Nanobody variants against a peptidase propeptide and YPEB domain-containing protein

The target is a peptidase propeptide and YPEB domain-containing protein from Rhizobiaceae.

Target sequence: MLNRLIPLALLSAILAAAPQAHADDDHLDRLRDAVSRGEVMPLSKLQDEVRRAFPGEIIKVELDEDDDRFIYEFKVLKANGRLVEIEMDAKDGRVLDVDTDDDDD

Starting nanobody, numbered sequentially along the chain: EVQLVESGGGLVQPGGSLTLSCAASGSISRFVYMAWYRQAPGKKRELVAGITDTGSTAYMDSVKGRFTISRDNAKNSVYLQMNSLRAEDTAVYYCAAVTGGDTLKKYWGQGTLVTVSS

Computed backbone of the complex, before any changes:
Amino acid sequence: MLNRLIPLALLSAILAAAPQAHADDDHLDRLRDAVSRGEVMPLSKLQDEVRRAFPGEIIKVELDEDDDRFIYEFKVLKANGRLVEIEMDAKDGRVLDVDTDDDDD
Amino acid sequence: EVQLVESGGGLVQPGGSLTLSCAASGSISRFVYMAWYRQAPGKKRELVAGITDTGSTAYMDSVKGRFTISRDNAKNSVYLQMNSLRAEDTAVYYCAAVTGGDTLKKYWGQGTLVTVSS
Repeated sequence: MLNRLIPLALLSAILAAAPQAHADDDHLDRLRDAVSRGEVMPLSKLQDEVRRAFPGEIIKVELDEDDDRFIYEFKVLKANGRLVEIEMDAKDGRVLDVDTDDDDD
Repeated sequence: EVQLVESGGGLVQPGGSLTLSCAASGSISRFVYMAWYRQAPGKKRELVAGITDTGSTAYMDSVKGRFTISRDNAKNSVYLQMNSLRAEDTAVYYCAAVTGGDTLKKYWGQGTLVTVSS
């Protein structure tokens, strides 16, 4: 019974990829506008501050919108295997939160 | 071993002021981030204010303009000046501090109660 669901793998990937694009279109337009106006600090400068305070490998960078402001979220993997997550205001580079992997409750 | 000790909590009337203090003990050179969190009964703990070792500050929206975070790096201490206090500010306030470098760790104090009541 090896032929079960093999043709559906292509179909699953297509359907799973589609559903969320419509909900976020206005947010992406606001992000693009902010970047084009220079209202988001260069990522390289924010990364330099993150590396200064939390030496390690930046394994994820995400730019999101929260309460009408853009937020960079950084995940840094330390050489000892520890993880730190940093949120920064994208406009001015202020550190909004720092969480560590020994902080979850 | 690092320990954080909060002080300055108490009972205060609406519109009043309090200063919270948090001092780190133990053998540590510097925290790269220090912060105040609070937890009201029946609510999740929330970040109130944070400050980096370079002096960059951030605040939750409901406390902006009323609360001021500051730190003294020589004493490994962080402070929260709370002005124009409201009943909604009633909570247990927790100090937190994060070491940088290879030893990355977040430390928590035991909390200090702030009650704002007429």

All structures and binding effects described here are computed, and would need experiments to confirm them.

(1) The first mutant carries K106->L in CDR3 of the starting nanobody, the initial working design. Binder K106 forms salt bridges with target D99 and D103, hydrogen-bonds to the backbone of target V98, and lies against target T100 and D103. When binding is modelled, the result is a large loss relative to the working design. No reliable bound arrangement emerges, probably because leucine supplies neither the charge nor the side-chain hydrogen bond that suit this acidic stretch. K106 is retained.

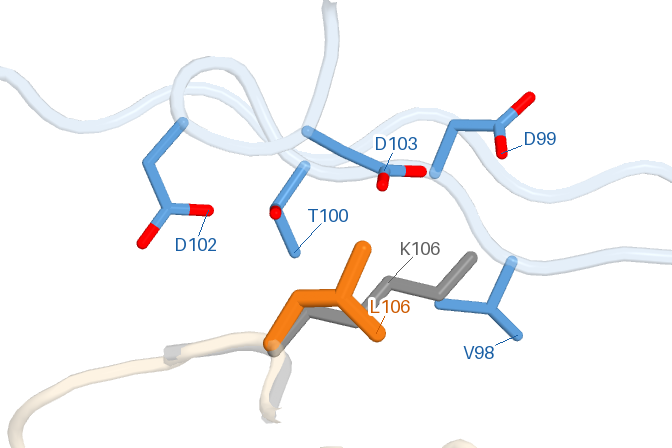
K106->L is shown with target V98, D99, T100 and D103, with the old side chain in gray, the new one in orange and target residues in blue. Each close-up shows one of several predicted models, with close polar atoms joined by dashes; the text counts only contacts that most of the models share.

(2) Binder T52, in CDR2, rests against target V95. When it comes to T52->W, predicted binding gets much worse, and the mutation is dropped. The nanobody can no longer be placed with confidence, which suggests that the large, rigid indole does not fit the space beside target V95.

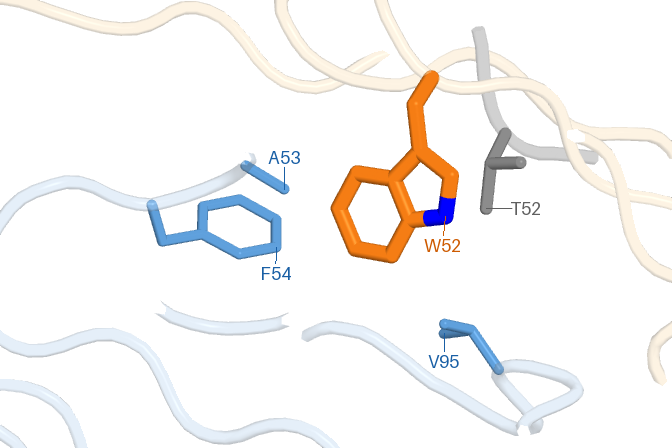
T52->W is shown with target A53, F54 and V95.

(3) K106->V puts a short, branched side chain in place of the binder lysine that pairs with target D99 and D103. With this mutation, the binder is predicted to grip the target far less well, so lysine stays. The binding geometry is uncertain. Two differently shaped hydrophobic residues fare alike here, pointing to the loss of lysine's polar interactions as the common cause.

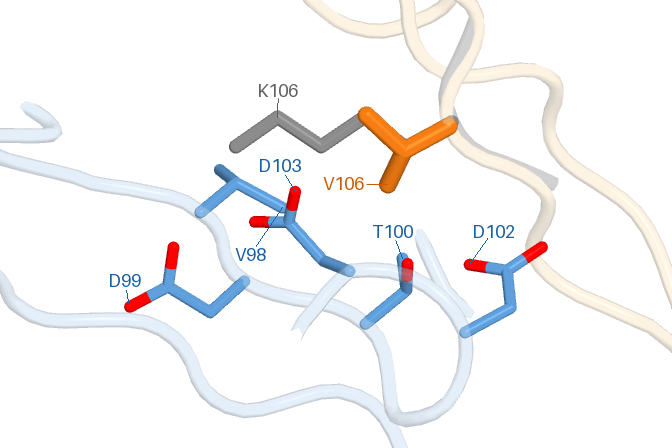
K106->V is shown beside target V98, D99, T100 and D103.

(4) G101->S adds a small side chain in CDR3, where binder G101 makes a backbone hydrogen bond to target K78. The computed effect on binding is roughly neutral. Serine keeps the same bond, presumably because a main-chain contact can tolerate so modest an addition. The working design keeps glycine.

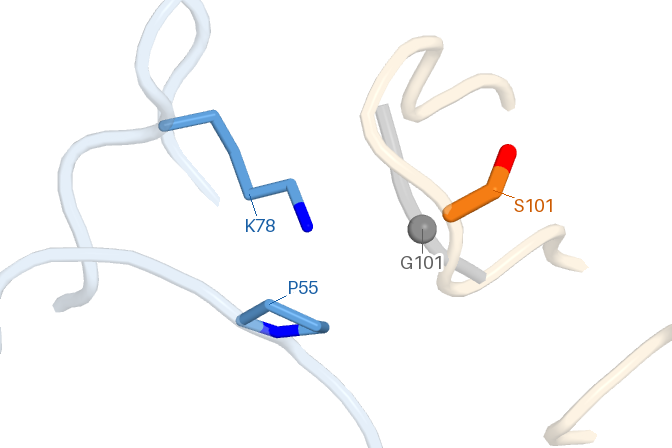
G101->S is shown with target P55 and K78.

(5) D53->R reverses the charge of a CDR2 residue that forms a salt bridge with target R52. After this mutation, the binder is expected to show a large loss in affinity, and no dependable complex is obtained. The likely reason is that an attractive pair gives way to two neighboring positive charges. Aspartate is kept.

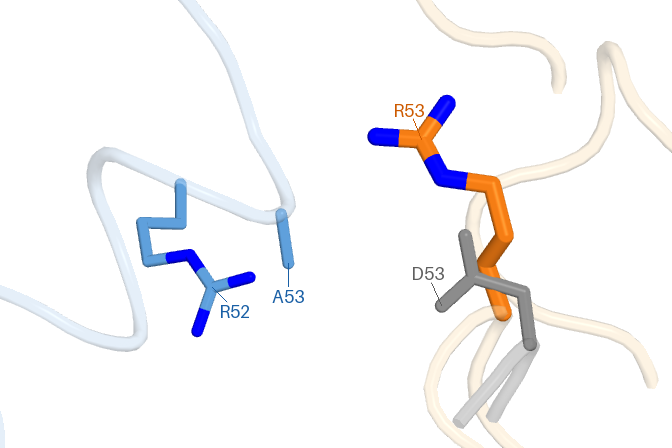
D53->R is shown with target R52 and A53.

(6) A58->Y enlarges a CDR2 residue that sits against target L96. Modelled binding for this mutant falls far below that of the working design, and alanine stays. The contacts of the tyrosine cannot be assigned reliably, but a plausible reading is that the two chains approach closely here, with room for a methyl group and too little for a ring.

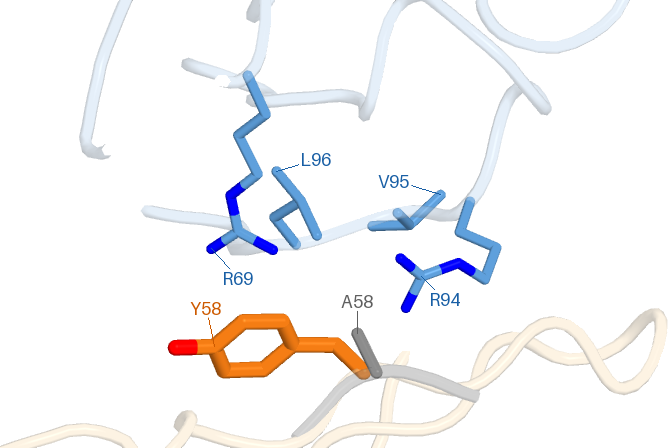
A58->Y is shown among target R69, R94, V95 and L96.

(7) Binder S56, in CDR2, only grazes target R94 and V95. In the case of S56->G, predicted binding gets much weaker, with no well-defined docking, and serine is retained. Such light contacts do not explain the size of the loss. Glycine may loosen the loop that positions the neighboring binder residues.

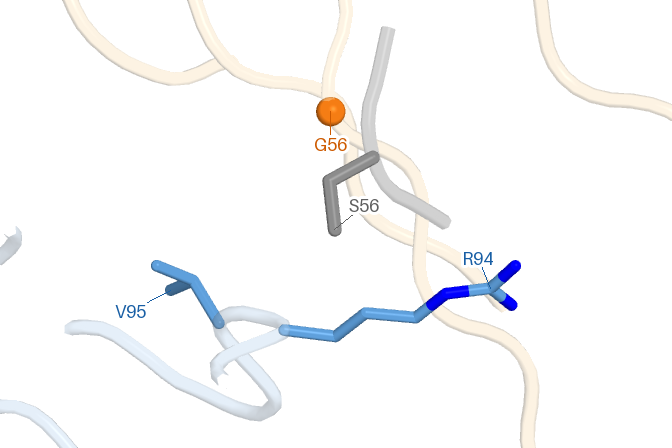
S56->G is shown with target R94 and V95.

(8) Y33->M replaces a CDR1 aromatic ring that lies on target V95 and V98. With methionine, the binder is predicted to hold the target far more weakly, and the mutation is set aside. The bound position becomes uncertain. Methionine is hydrophobic, but its flexible chain probably cannot stand in for a broad, flat ring across the two valines.

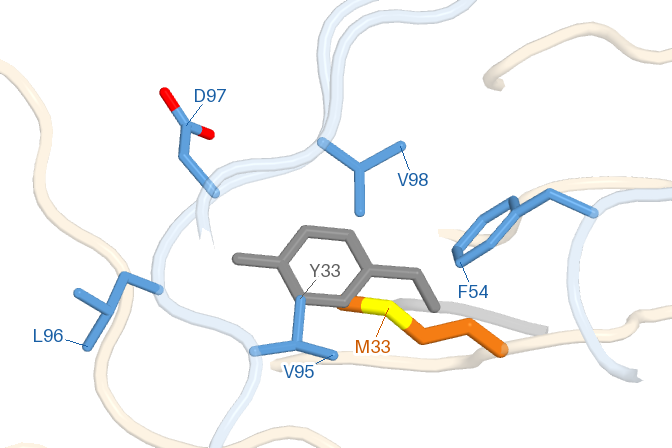
Y33->M is shown with target F54 and V95 through V98.

(9) T54->E introduces a negative charge at a CDR2 position in marginal contact with target E49 and R52. The computed effect on binding is strongly detrimental, so threonine remains. With no trustworthy complex to inspect, the cause is open, although repulsion from target E49 or the adjacent binder D53 could outweigh any attraction to target R52.

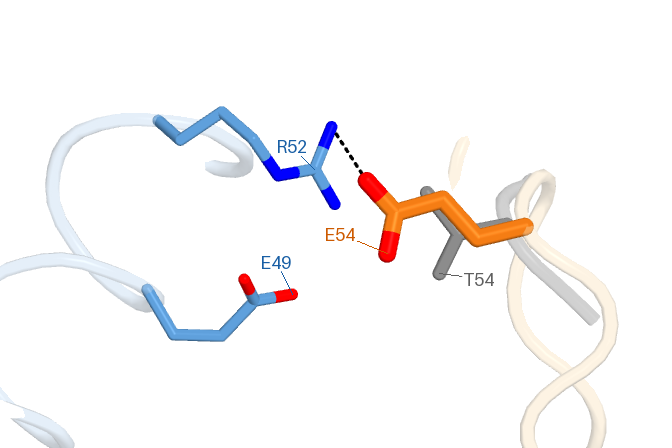
T54->E is shown with target E49 and R52.

(10) L104->D places a short acidic residue in CDR3, where leucine touches target F54, K78, V84 and T100. After this mutation, the expected affinity is about level with that of the working design, which is left unchanged. Aspartate still meets target K78 and V84 but loses the other two contacts, and binder K106 gives up its salt bridge with target D103. The leucine thus seems to bring little net benefit despite its many neighbors.

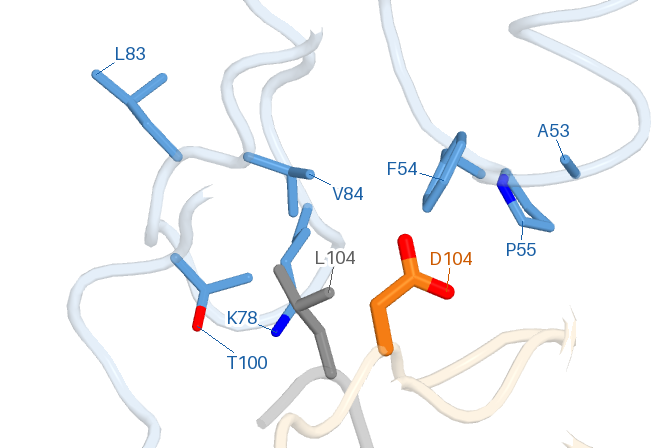
L104->D is shown with target F54, K78, V84 and T100.

(11) Y33->F removes the hydroxyl from the binder ring that covers target V95 and V98. When binding is computed, the result is near parity with the working design, and tyrosine stays. Phenylalanine keeps both contacts and also touches target D97. Binder Y37 now leans on that aspartate too, and binder K106 pairs with it in place of target D103. Set beside the methionine mutant, this suggests that the ring matters more than the hydroxyl.

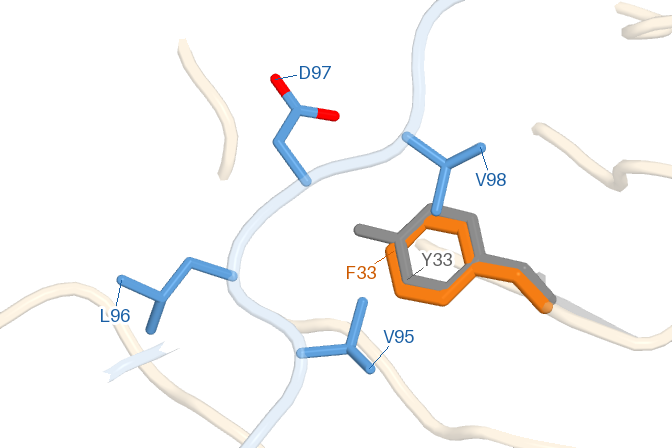
Y33->F is shown with target V95, L96, D97 and V98.

(12) L104->G removes the CDR3 side chain that contacts target F54, K78, V84 and T100. Here predicted binding gets better, and the mutant becomes the working design. Glycine only brushes target K78 and T100, but binder V98 now reaches target F54, and binder G101 gains a backbone-to-backbone hydrogen bond with target A53. Binder K106 exchanges its salt bridge to target D103 for one to D97. Less bulk or greater backbone freedom may let CDR3 settle in a way that neither leucine nor aspartate allows.

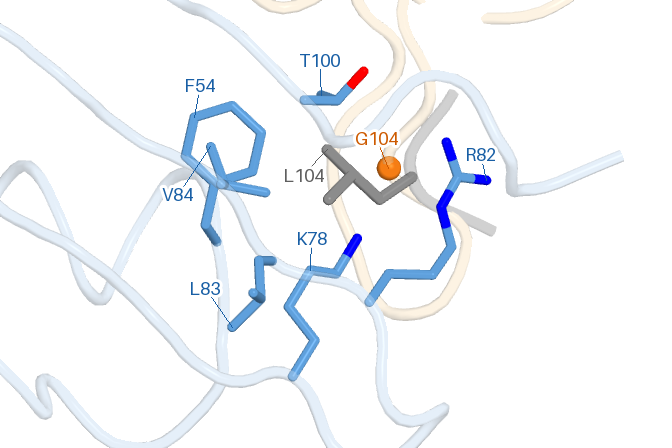
L104->G is shown with target F54, K78, V84 and T100.

(13) D53->W is made on the design carrying G104, in which binder D53 pairs with target R52 while lying near the like charge of target E49. With tryptophan, the modelled grip on the target is far weaker, and the mutation is not kept. No bound orientation is predicted with confidence. Any relief from repulsion apparently falls well short of repaying the lost salt bridge and the added bulk.

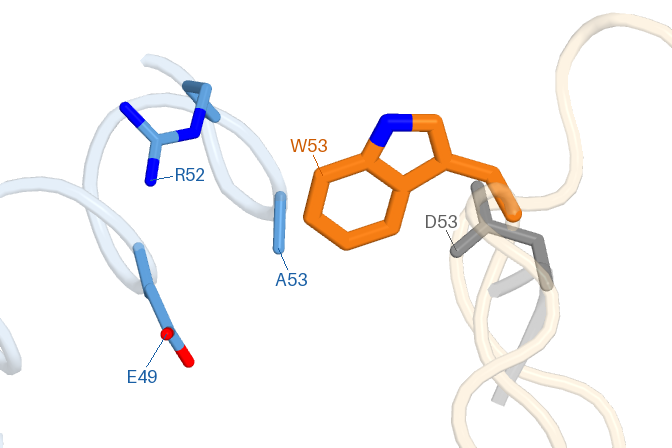
D53->W is shown with target E49, R52 and A53.

(14) Y33->W enlarges the CDR1 ring, which in the working design touches target V95, D97 and V98. The predicted effect on binding is favorable, and W33 is carried forward with G104. Tryptophan preserves these contacts and adds target L96, although binder K106 loses its salt bridge with target D97 and a backbone hydrogen bond to target T100. The methionine, phenylalanine and tryptophan mutants together suggest that this stretch of the target favors a flat aromatic face, preferably a wide one.

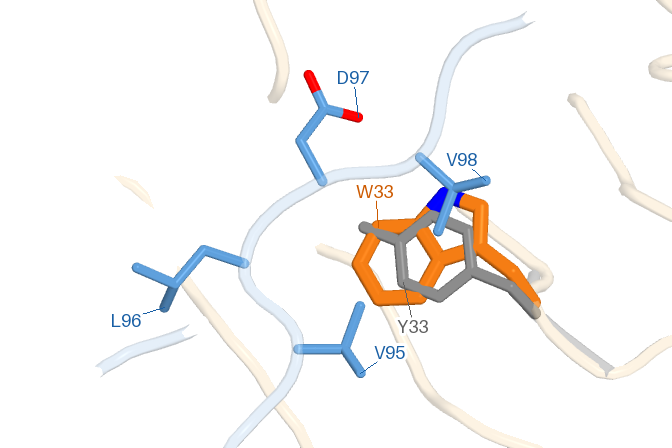
Y33->W is shown with target V95, L96, D97 and V98.

(15) T99->S trims a methyl group from a CDR3 residue that makes only glancing contact with target F54. After this mutation, the binder is expected to show about the same affinity, and threonine is retained. Serine has no persistent contact with the target, consistent with a position that contributes little directly to the interface.

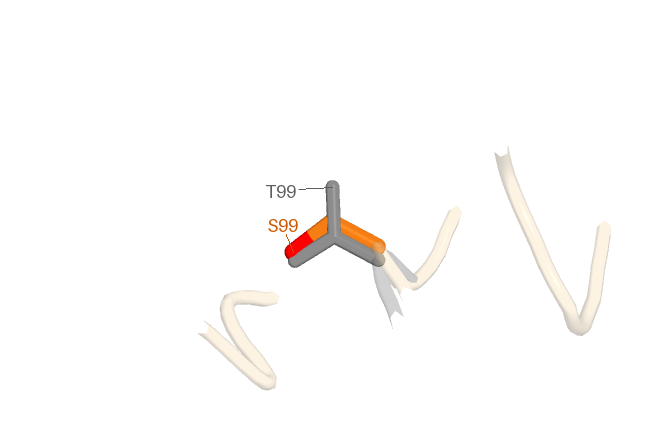
T99->S is shown with no target residue near enough to be drawn.

(16) T52->M lengthens the CDR2 side chain that rests on target V95. Modelling of this mutant gives a gain in binding over the working design, and M52 joins W33 and G104. Methionine maintains the contact with target V95 and extends to target F54. A slender, flexible, nonpolar chain can probably reach both hydrophobic residues, whereas threonine is too short and tryptophan too bulky.

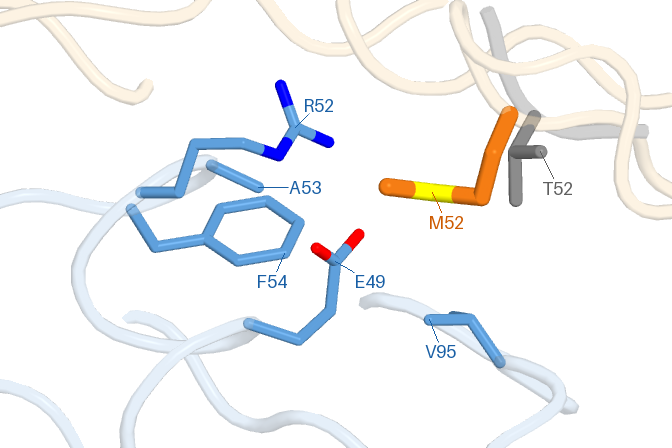
T52->M is shown with target E49, R52, A53, F54 and V95.

(17) Binder K105, in CDR3, lies against target R82, bringing two positive charges together. As for K105->Y, predicted binding stays about where it is, and lysine remains. Tyrosine still touches target R82 and removes the charge conflict, but backbone hydrogen bonds are lost between binder D102 and target N80 and between binder T103 and target R82. The benefit and the cost may simply cancel.

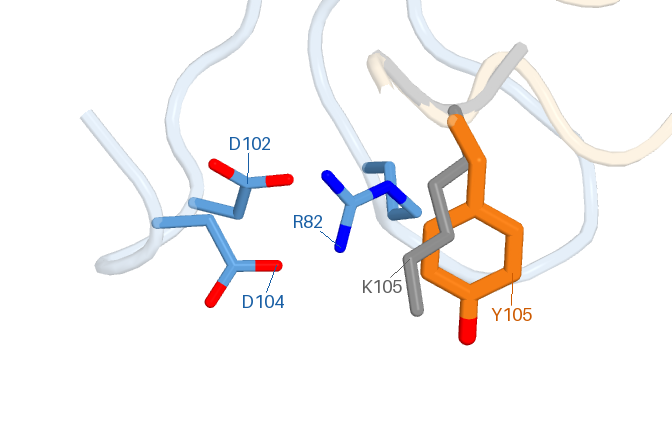
K105->Y is shown with target R82, D102 and D104.

(18) M52->Q substitutes a polar chain of similar length for the binder methionine that spans target F54 and V95. With glutamine, the binder is predicted to grip the target less well, so methionine is kept. Glutamine still touches target V95 and hydrogen-bonds to its backbone and to target E49. However, the contact with target F54 disappears, as does that between binder W33 and target L96. The new hydrogen bonds, which must compete with water, apparently do not make up for the lost nonpolar packing.

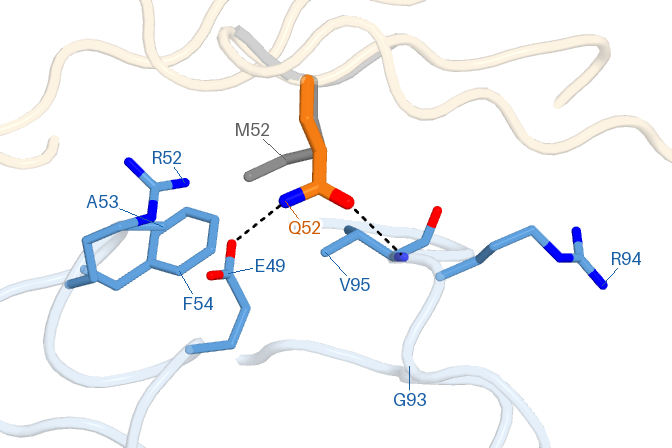
M52->Q is shown with target E49, F54, R94 and V95.

(19) D53->W is tested again, now alongside W33, M52 and G104, with binder D53 still paired to target R52. The computed effect on binding is detrimental, though less severe than in mutant 13, and aspartate stays. Tryptophan merely skims target A53, the salt bridge is gone, and binder T103 loses a backbone hydrogen bond to target N80. Together with the arginine mutant, this implies that the position is valuable for its negative charge.

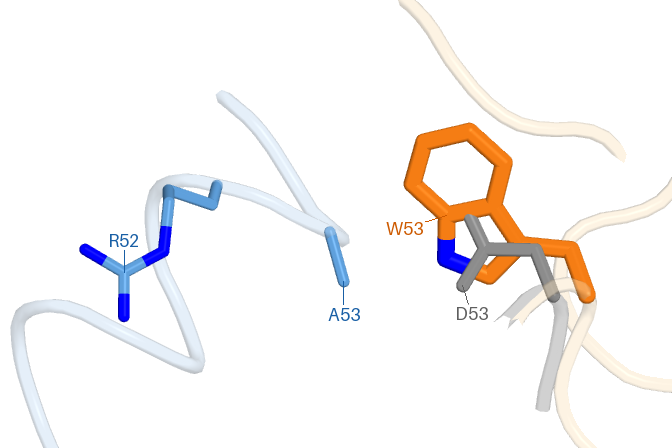
D53->W is shown beside target R52 and A53.

The highest-ranked design of the series is mutant 16, which carries Y33->W/T52->M/L104->G. Its interface is modelled with confidence, and it is predicted to bind far better than the starting nanobody.

Final sequence: EVQLVESGGGLVQPGGSLTLSCAASGSISRFVWMAWYRQAPGKKRELVAGIMDTGSTAYMDSVKGRFTISRDNAKNSVYLQMNSLRAEDTAVYYCAAVTGGDTGKKYWGQGTLVTVSS

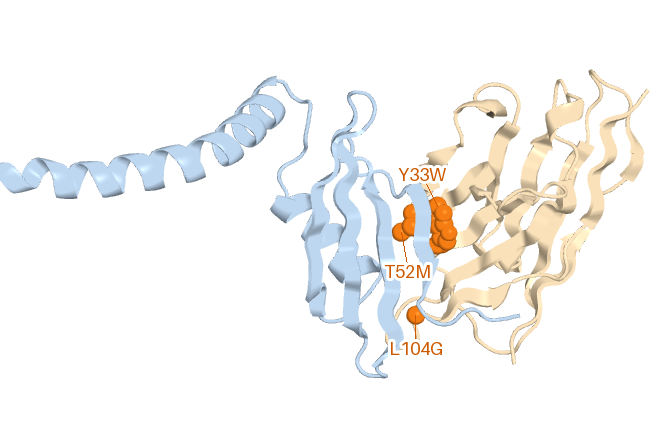
The whole final complex is shown with the target in pale blue, the binder in pale orange and the side chains that differ from the start as orange spheres.

Overall, the predictions favor a binder that covers target V95 through V98 and the nearby F54 with well-fitted nonpolar side chains. Binder position 33 does best with a broad aromatic ring, tryptophan among those tried, and position 52 with a flexible hydrophobic chain such as methionine. Alanine suits position 58, against target L96. Two charge pairs accompany this packing: binder D53 with target R52, and binder K106 with target D99, the lysine also bonding to the backbone of target V98. In CDR3, glycine is preferred at position 104, while binder residues 101 to 103 make backbone hydrogen bonds with target K78, N80 and R82. Framework contacts, from binder Y37 and L47 to target D97 and from binder R45 to target D105, appear in the final model but are untested by mutation.

The predictions disfavor removing the charge at binder position 53 or 106, placing a large ring at 52 or 58, giving up the ring at 33, and trading the methionine at 52 for polar glutamine. They also disfavor glutamate at 54 and glycine at 56, even though the original CDR2 residues there hardly meet the target. What this surface appears to reward is complementary charge and side chains sized to their sites, even where that means having no side chain at all.